Scientist: The target is a CSD domain-containing protein, with this sequence: MHNRLLGTVKWFHEDHGMGVISSDEEEVDYFVTQLAIIEGGQGSLQEGERVSFEPVIEGVACWAFNVIREQP

The starting nanobody is: QVQLVESGGGVVQPGRSLRLSCAASGSIIFILEMGWYRQAPGKQRELVASIKSALGSTNYADSVKGRFTISRDNSKNTMYLQMNSLKPEDTAVYYCYADILRRRGGGGYEIRKYWGQGTQVTVSS

This is the structural model for those sequences.
Amino acid sequence: MHNRLLGTVKWFHEDHGMGVISSDEEEVDYFVTQLAIIEGGQGSLQEGERVSFEPVIEGVACWAFNVIREQP
Amino acid sequence: QVQLVESGGGVVQPGRSLRLSCAASGSIIFILEMGWYRQAPGKQRELVASIKSALGSTNYADSVKGRFTISRDNSKNTMYLQMNSLKPEDTAVYYCYADILRRRGGGGYEIRKYWGQGTQVTVSS
């Protein structure tokens, strides 16, 4: 139901279960927590990984929900 | 700016309980971890307990396992330390800390560690 964006993982801290995704279409970074990552991994991402996600504004930041790894 | 404020310290008899609180306020994107260190007179500051936000995992010093419980109210950016079965060796100044993701003034993001001013816990007869 929500618009989905494509982006690239800038970094992900496995110990804290959160990271940042750089959006292709917007010059706005999106924060992601481990709980927002959909299947295909143990809830972890790697720098440089391509993803799709639903953008959500919550609080003082933009967040990525329903994050899915995309094939190269 | 980010500020951490501790509360709940005091003087109690051995075997009693105290509950410490640490509230984080300010321009915070995400708190990665919160925890407590303590420092007794003449000793180095030691980690007491910590809790990571995304996974909820906790870590405790061996000397407090089974007696202390760290918890967090995700809706309030507030952390608690329930200290049961207090012993004289628990006497110290307790400092809360947080590793906080924040925006930098010139753009970009950073993770910084913040400390509270400390709250005294004294366990004596």
């Amino acid at each position: 139901m929500h618009n989905r964006l494509l982006g690239t993982v800038k970094w992900f801290h496995e110990d804290h279960g959160m990271g940042v995704i750089s959006s292709d279409e917007e010059e706005v970074d999106y924060f992601v927590t481990q709980l927002a990552i959909i299947e295909g991994g143990q809830g972890s991402l790697q720098e440089g990984e391509r993803v799709s996600f639903e953008p959500v504004i919550e609080g003082v930041a933009c967040w990525a929900f329903n994050v899915i790894r995309e094939q190269p | 700016q980010v500020q951490l404020v501790e509360s709940g310290g005091g003087v109690v008899q051995p075997g009693r309980s105290l509950r410490l609180s640490c509230a984080a306020s300010g321009s915070i994107i995400f708190i990665l971890e919160m925890g407590w260190y303590r420092q007794a007179p003449g000793k180095q500051r030691e980690l007491v307990a910590s809790i990571k936000s995304a996974l909820g995992s906790t870590n405790y010093a061996d000397s407090v396992k089974g007696r202390f419980t760290i918890s967090r109210d995700n809706s309030k950016n507030t952390m608690y330390l329930q200290m049961n079965s207090l012993k004289p060796e628990d006497t110290a100044v307790y400092y809360c800390y947080a590793d906080i993701l924040r925006r930098r003034g010139g753009g970009g993001y950073e993770i910084r560690k913040y400390w509270g001013q400390g709250t005294q816990v004294t366990v004596s007869s």

What is the site like?

Colleague: The target's strands supply aromatic Trp11, Phe31 and Trp63, along with His13, Gly17, Met18, Asp29 and Thr33. Glu14, Asp15 and His16 lie in a loop, and Gln34 and Leu35 are helical. Numbering is sequential along each chain, with no antibody scheme. All structures and binding effects here are computed, and none is an experimental result.

Scientist: Each step is compared with the parent sequence, the best design so far. What does Leu55→Phe/Leu101→Ile do in the nanobody's CDR2 and CDR3?

Colleague: It is predicted to diminish binding. Neither the starting design nor this variant docks convincingly, so contacts cannot explain why.

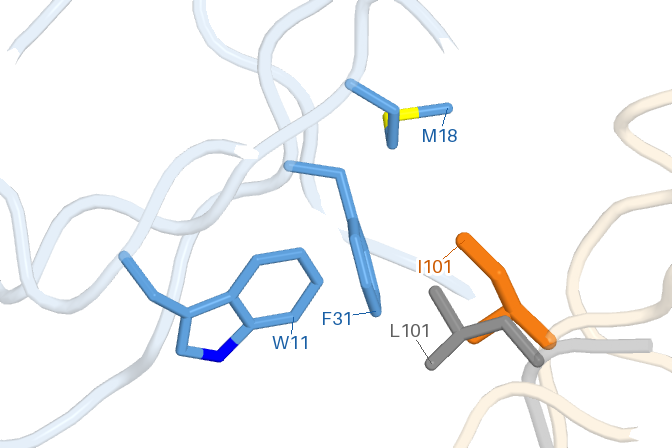
Leu101→Ile near the target's Trp11, Met18 and Phe31, with the old side chain gray, the new one orange and target residues blue. Throughout, dashed lines are the polar contacts of just the one model drawn; the text follows the consensus of the predictions, so the two can differ.

Scientist: And Leu101→Val alone?

Colleague: Predicted binding diminishes again. Valine is shorter and branches nearer the backbone, but the pose remains uncertain, so Leu101 stays without a structural explanation.

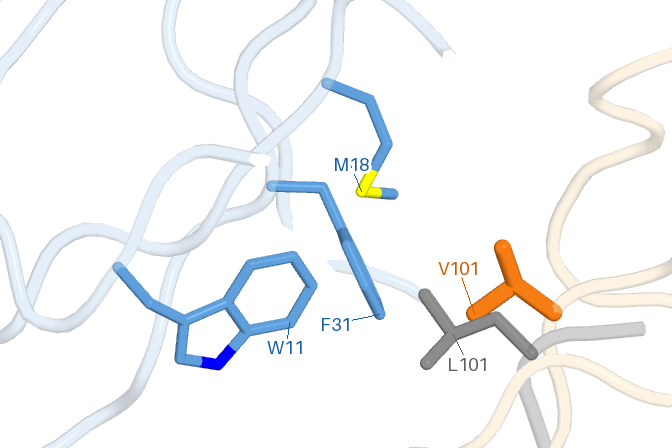
Leu101→Val near the target's Trp11, Met18 and Phe31.

Scientist: What about Ile28→Arg in CDR1?

Colleague: That is also expected to diminish binding. A positive charge replaces a hydrophobic side chain, with no reliable pose before or after.

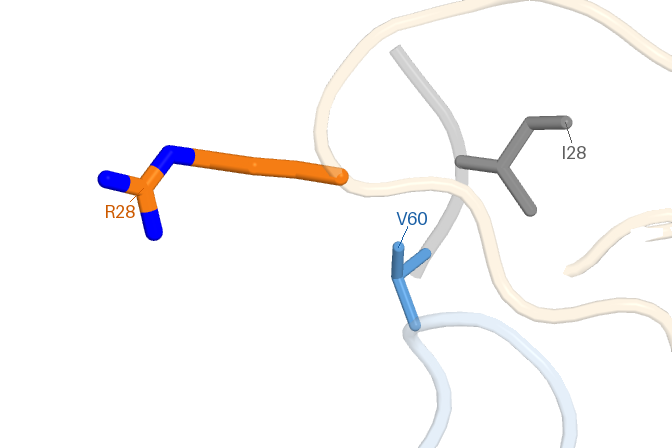
Ile28→Arg near the target's Val60, with the old binder laid onto the new pose.

Scientist: How does Leu32→Val fare in the same loop?

Colleague: It is predicted to boost binding and becomes the parent sequence. A credible pose emerges, with Val32 against the target's His16. Perhaps the shorter hydrophobic side chain lets the surfaces approach more closely.

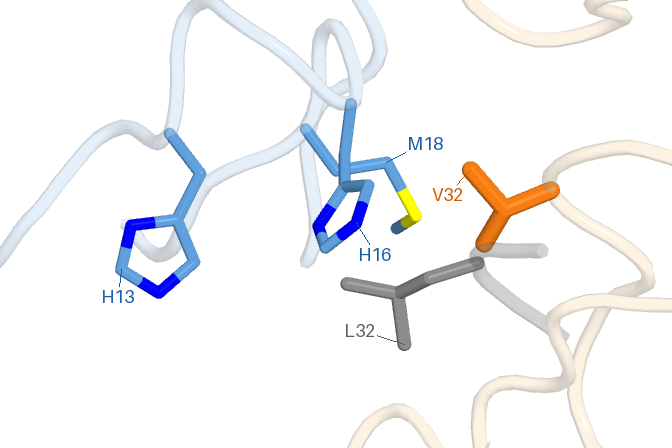
Leu32→Val near the target's His13, His16 and Met18.

Scientist: What happens with Ala54→Gly in CDR2?

Colleague: Modelled binding diminishes. Ala54 rests against the target's Gly17 and Thr33, and without its methyl group the pose becomes uncertain. That small contact may matter in this parent sequence.

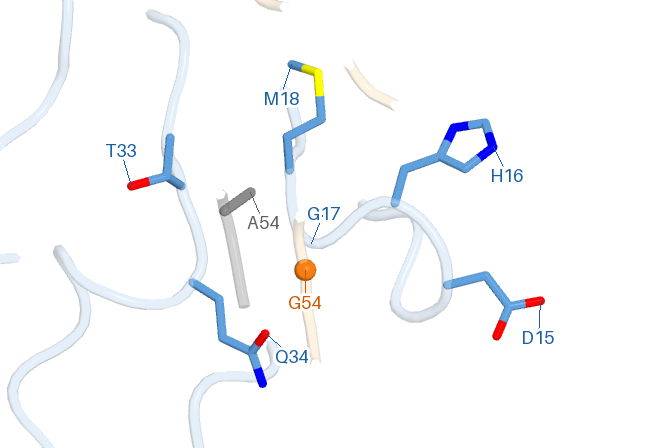
Ala54→Gly near the target's Gly17, Thr33 and Gln34.

Scientist: And Ala54→Asn?

Colleague: It too is predicted to diminish binding, and the docking is unreliable. The larger, polar amide may not fit where alanine meets the target's Gly17 and Thr33.

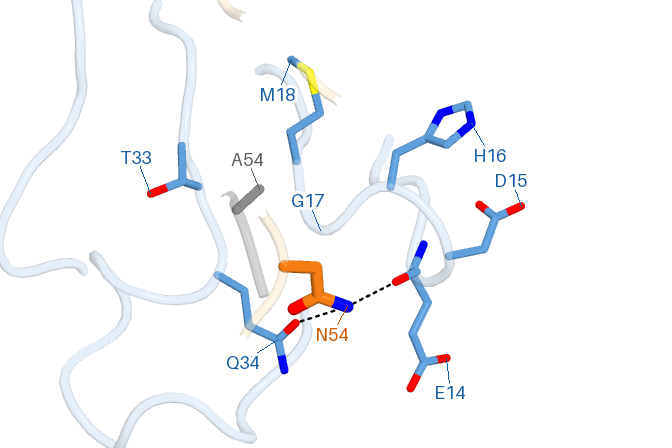
Ala54→Asn near the target's His16, Gly17 and Thr33.

Scientist: What does Ile111→Ala do in CDR3?

Colleague: The prediction is diminished binding. Ile111 lies against the target's His16, whereas the alanine variant has no dependable pose. A methyl group is probably too short to cover the ring.

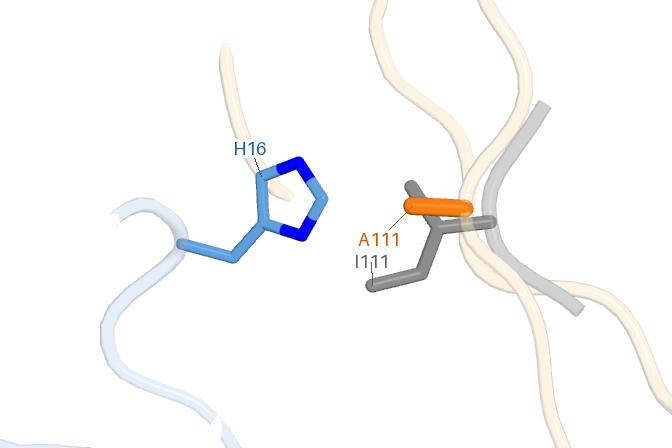
Ile111→Ala near the target's His16, with the variant laid onto the earlier pose.

Scientist: What about Ser53→Ile/Gly56→Gln/Ile111→Val?

Colleague: Predicted binding is essentially unchanged, so the parent sequence stays. Ile53 loses serine's glancing contact with the target's Leu35, while Gln56 leans on that leucine, which glycine only grazes. Val111 keeps the contact with the target's His16. The substitutions could be individually neutral or offset one another.

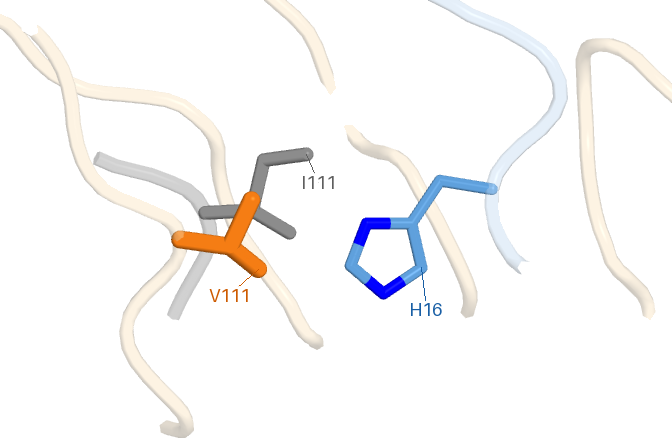
Ile111→Val beside the target's His16.

Scientist: How about Leu55→Arg/Gly56→Asp?

Colleague: The pair is expected to diminish binding. In the parent sequence, Leu55 sits against the target's His16, Gly17 and Gln34, and Gly56 brushes its Leu35. With both positions charged, no clear pose survives, and either substitution could be responsible.

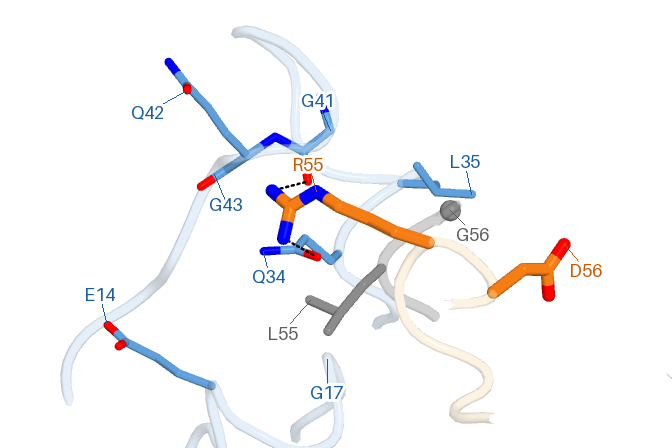
Leu55→Arg/Gly56→Asp near the target's Glu14, Gly17, Gln34 and Leu35.

Scientist: And Tyr109→His/Ile111→Arg in CDR3?

Colleague: This step is predicted to diminish binding sharply. Tyr109 against the target's Phe31 and Ile111 against its His16 give way to an uncertain pose. Arginine's charge may suit that packing poorly, but this step cannot separate the substitutions.

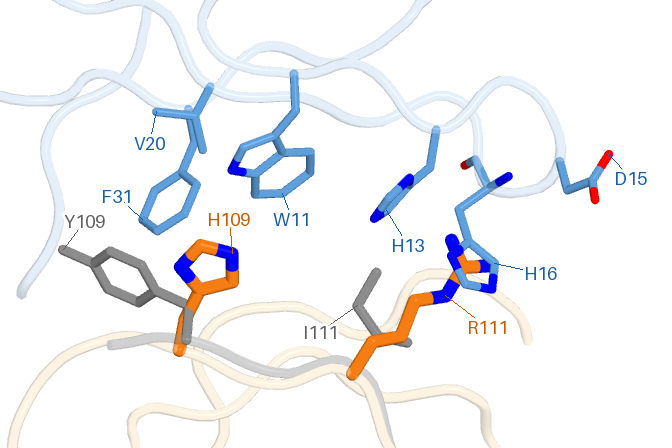
Tyr109→His/Ile111→Arg near the target's Trp11, His16 and Phe31, with the variant laid onto the earlier pose.

Scientist: What comes of Lys52→Asn/Ala54→Gly?

Colleague: Together they are predicted to boost binding, and both carry forward. Lys52 has no consistent contact, while Asn52 lightly touches the target's Asp15 and His16. Gly54 trades alanine's packing for a backbone-to-backbone hydrogen bond with the target's Gln34. Elsewhere, the nanobody's Asp99 gains a hydrogen bond to His16, its Val32 reaches Met18, and its Tyr109 reaches Asp29.

Gly54 alone loses ground in the same parent sequence, so its value depends on position 52. The shorter asparagine may let the loop settle where glycine's flexibility is useful.

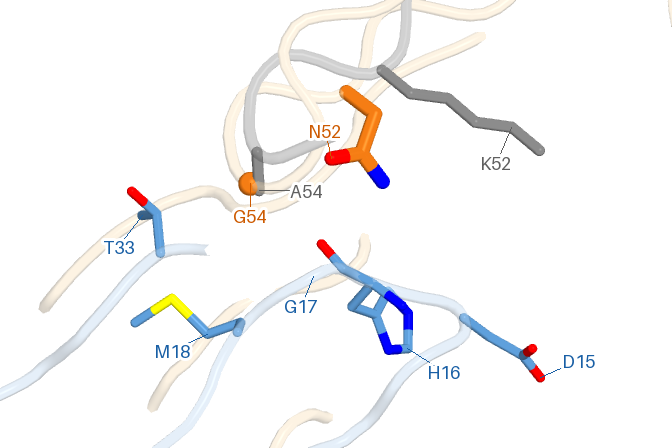
Lys52→Asn/Ala54→Gly near the target's Asp15, His16, Gly17 and Thr33.

Scientist: What does Gly54→Glu do from there?

Colleague: Computed binding diminishes greatly. The pose supporting the backbone bond to the target's Gln34 is no longer dependable. As with asparagine, this position probably lacks room for a larger polar side chain.

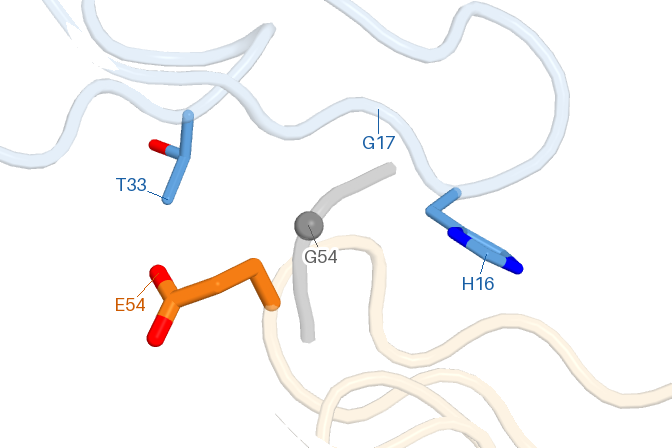
Gly54→Glu near the target's His16, Gly17 and Thr33.

Scientist: And Ile111→Tyr?

Colleague: It is predicted to diminish binding. Ile111 now contacts the target's His16 and Met18. Tyrosine keeps His16 and reaches Trp11 and His13, but leaves Met18, and the nanobody's Asp99 loses its hydrogen bond to His16. The ring may disturb its neighbors more than its new packing repays, so isoleucine stays.

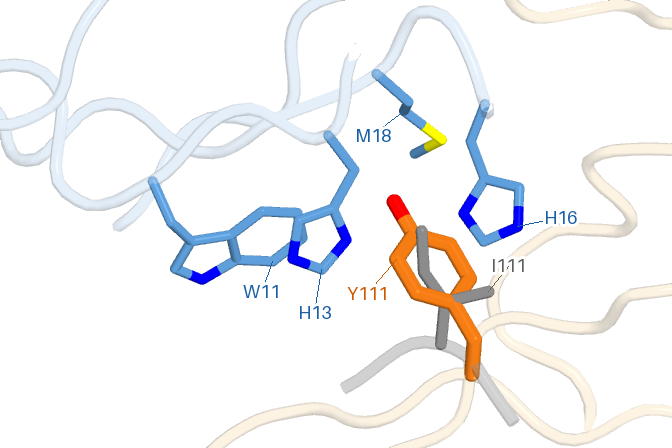
Ile111→Tyr among the target's Trp11, His13, His16 and Met18.

Scientist: What about Phe30→Tyr/Leu55→Lys/Thr58→Ile, across CDR1 and CDR2?

Colleague: The combination is expected to boost binding and becomes the parent sequence. Tyr30 lies against the target's Met18 and Trp63, just as phenylalanine does. Lys55 keeps leucine's contact with the target's Gln34 and exchanges packing on His16 and Gly17 for a hydrogen bond to the Glu14 backbone. Position 58 makes no lasting contact either way, while the nanobody's Asn52 gains a bond to the target's Asp15 backbone.

Lysine plausibly suits this acidic loop, but no single substitution can take the credit, and the earlier Arg55/Asp56 variant cautions against assuming that positive charge is enough.

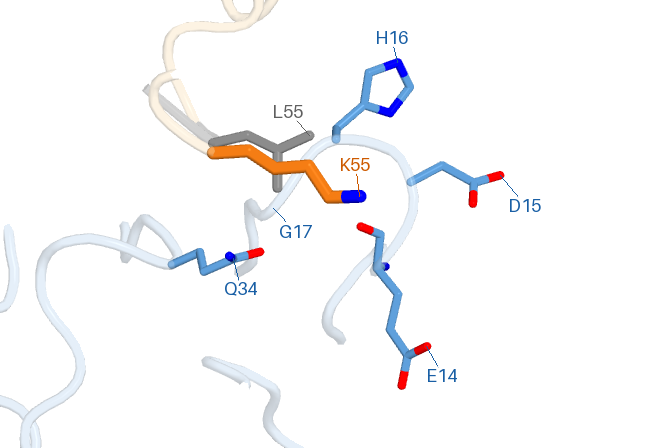
Leu55→Lys near the target's Glu14, Asp15, His16 and Gln34.

Scientist: What happens with Tyr109→His by itself?

Colleague: Predicted binding gets a boost, and His109 is kept. Like tyrosine, it rests against the target's Asp29 and Phe31, but it adds a hydrogen bond to Asp29 and one from its own backbone to the target's Trp11. The smaller ring seems to combine packing with a well-placed polar group. This casts suspicion on Arg111 in the earlier pair, although the parent sequence also differs.

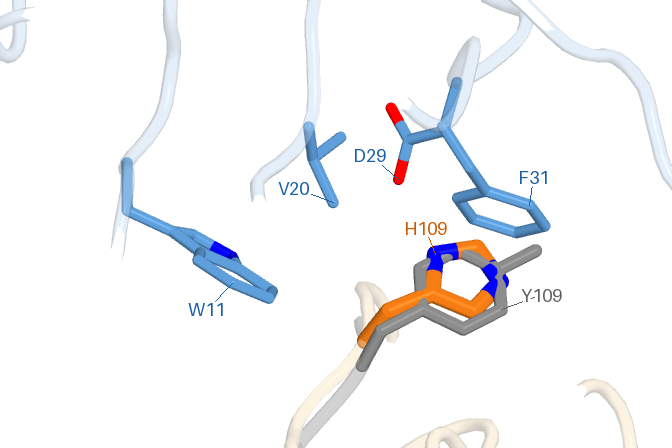
Tyr109→His near the target's Trp11, Asp29 and Phe31.

Scientist: How does Ser53→Pro fare in CDR2?

Colleague: It is predicted to boost binding and carries forward. Proline, like serine, only skims the target's Leu35, and the changes appear in its neighbors. Asn52 shifts its hydrogen bond from the target's Asp15 backbone to that of His16, Lys55 bonds to the Asp15 backbone, and Gly54 adds a backbone-to-backbone bond with Leu35. Proline restricts backbone rotation, so it may hold the loop in a shape that suits these bonds.

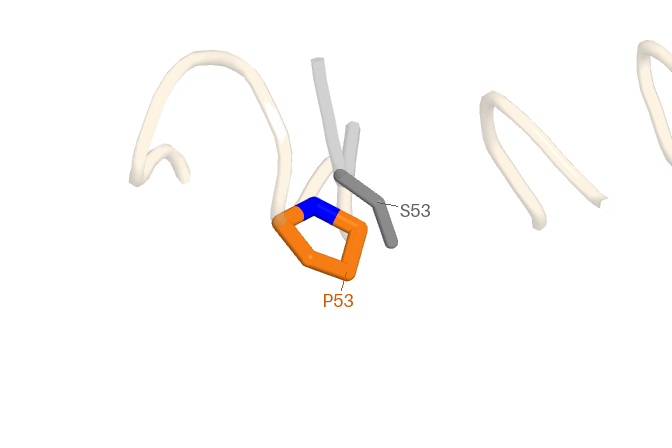
Ser53→Pro, with no target residue close enough to be drawn.

Scientist: And Val32→Ser?

Colleague: Modelled binding diminishes, so valine stays. Val32 nestles against the target's His16 and Met18, which serine hardly reaches, and the nanobody's Lys55 loses its bond to the Asp15 backbone. Taken with the leucine result, this suggests that position 32 needs a compact hydrophobic side chain.

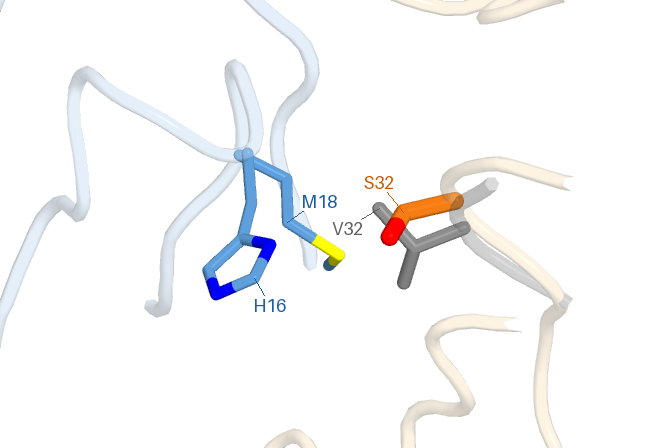
Val32→Ser near the target's His16 and Met18.

Scientist: Which design is best overall?

Colleague: The one carrying Phe30→Tyr/Leu32→Val/Lys52→Asn/Ser53→Pro/Ala54→Gly/Leu55→Lys/Thr58→Ile/Tyr109→His. It is predicted to bind far better than the start, with a confidently modelled interface. Its sequence is: QVQLVESGGGVVQPGRSLRLSCAASGSIIYIVEMGWYRQAPGKQRELVASINPGKGSINYADSVKGRFTISRDNSKNTMYLQMNSLKPEDTAVYYCYADILRRRGGGGHEIRKYWGQGTQVTVSS

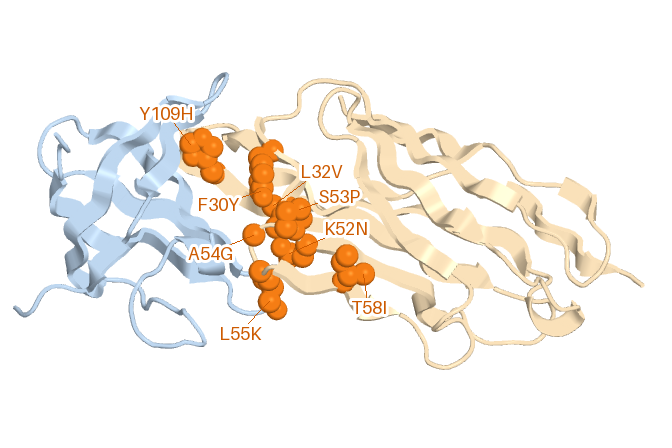
The final complex, with the target pale blue, the binder pale orange and side chains that differ from the start as orange spheres.

Scientist: So what does this target want from a binder?

Colleague: The predictions favor hydrophobic cover for its aromatic residues and Met18. The nanobody's Val32 and Ile111 meet the target's His16 and Met18, with Ile111 also reaching Trp11. Its Tyr30 covers Met18 and Trp63, its Leu101 covers Met18 and Phe31, and its Ile29 adds to the packing on Phe31.

Around that patch, they favor well-placed hydrogen bonds, from the nanobody's Asp99 to the target's His16 and from its His109 to Asp29. In CDR2, Asn52 and Lys55 engage the backbone of the target's His16 and Asp15. Pro53 appears to shape the loop, and Gly54, favored alongside Asn52, bonds to the backbone of the target's Gln34 and Leu35.

They argue against larger polar side chains at nanobody position 54, leucine or serine at 32, and alanine, tyrosine or probably arginine at 111. At these positions, the modelled interface prefers a close fit that preserves the neighboring hydrogen bonds.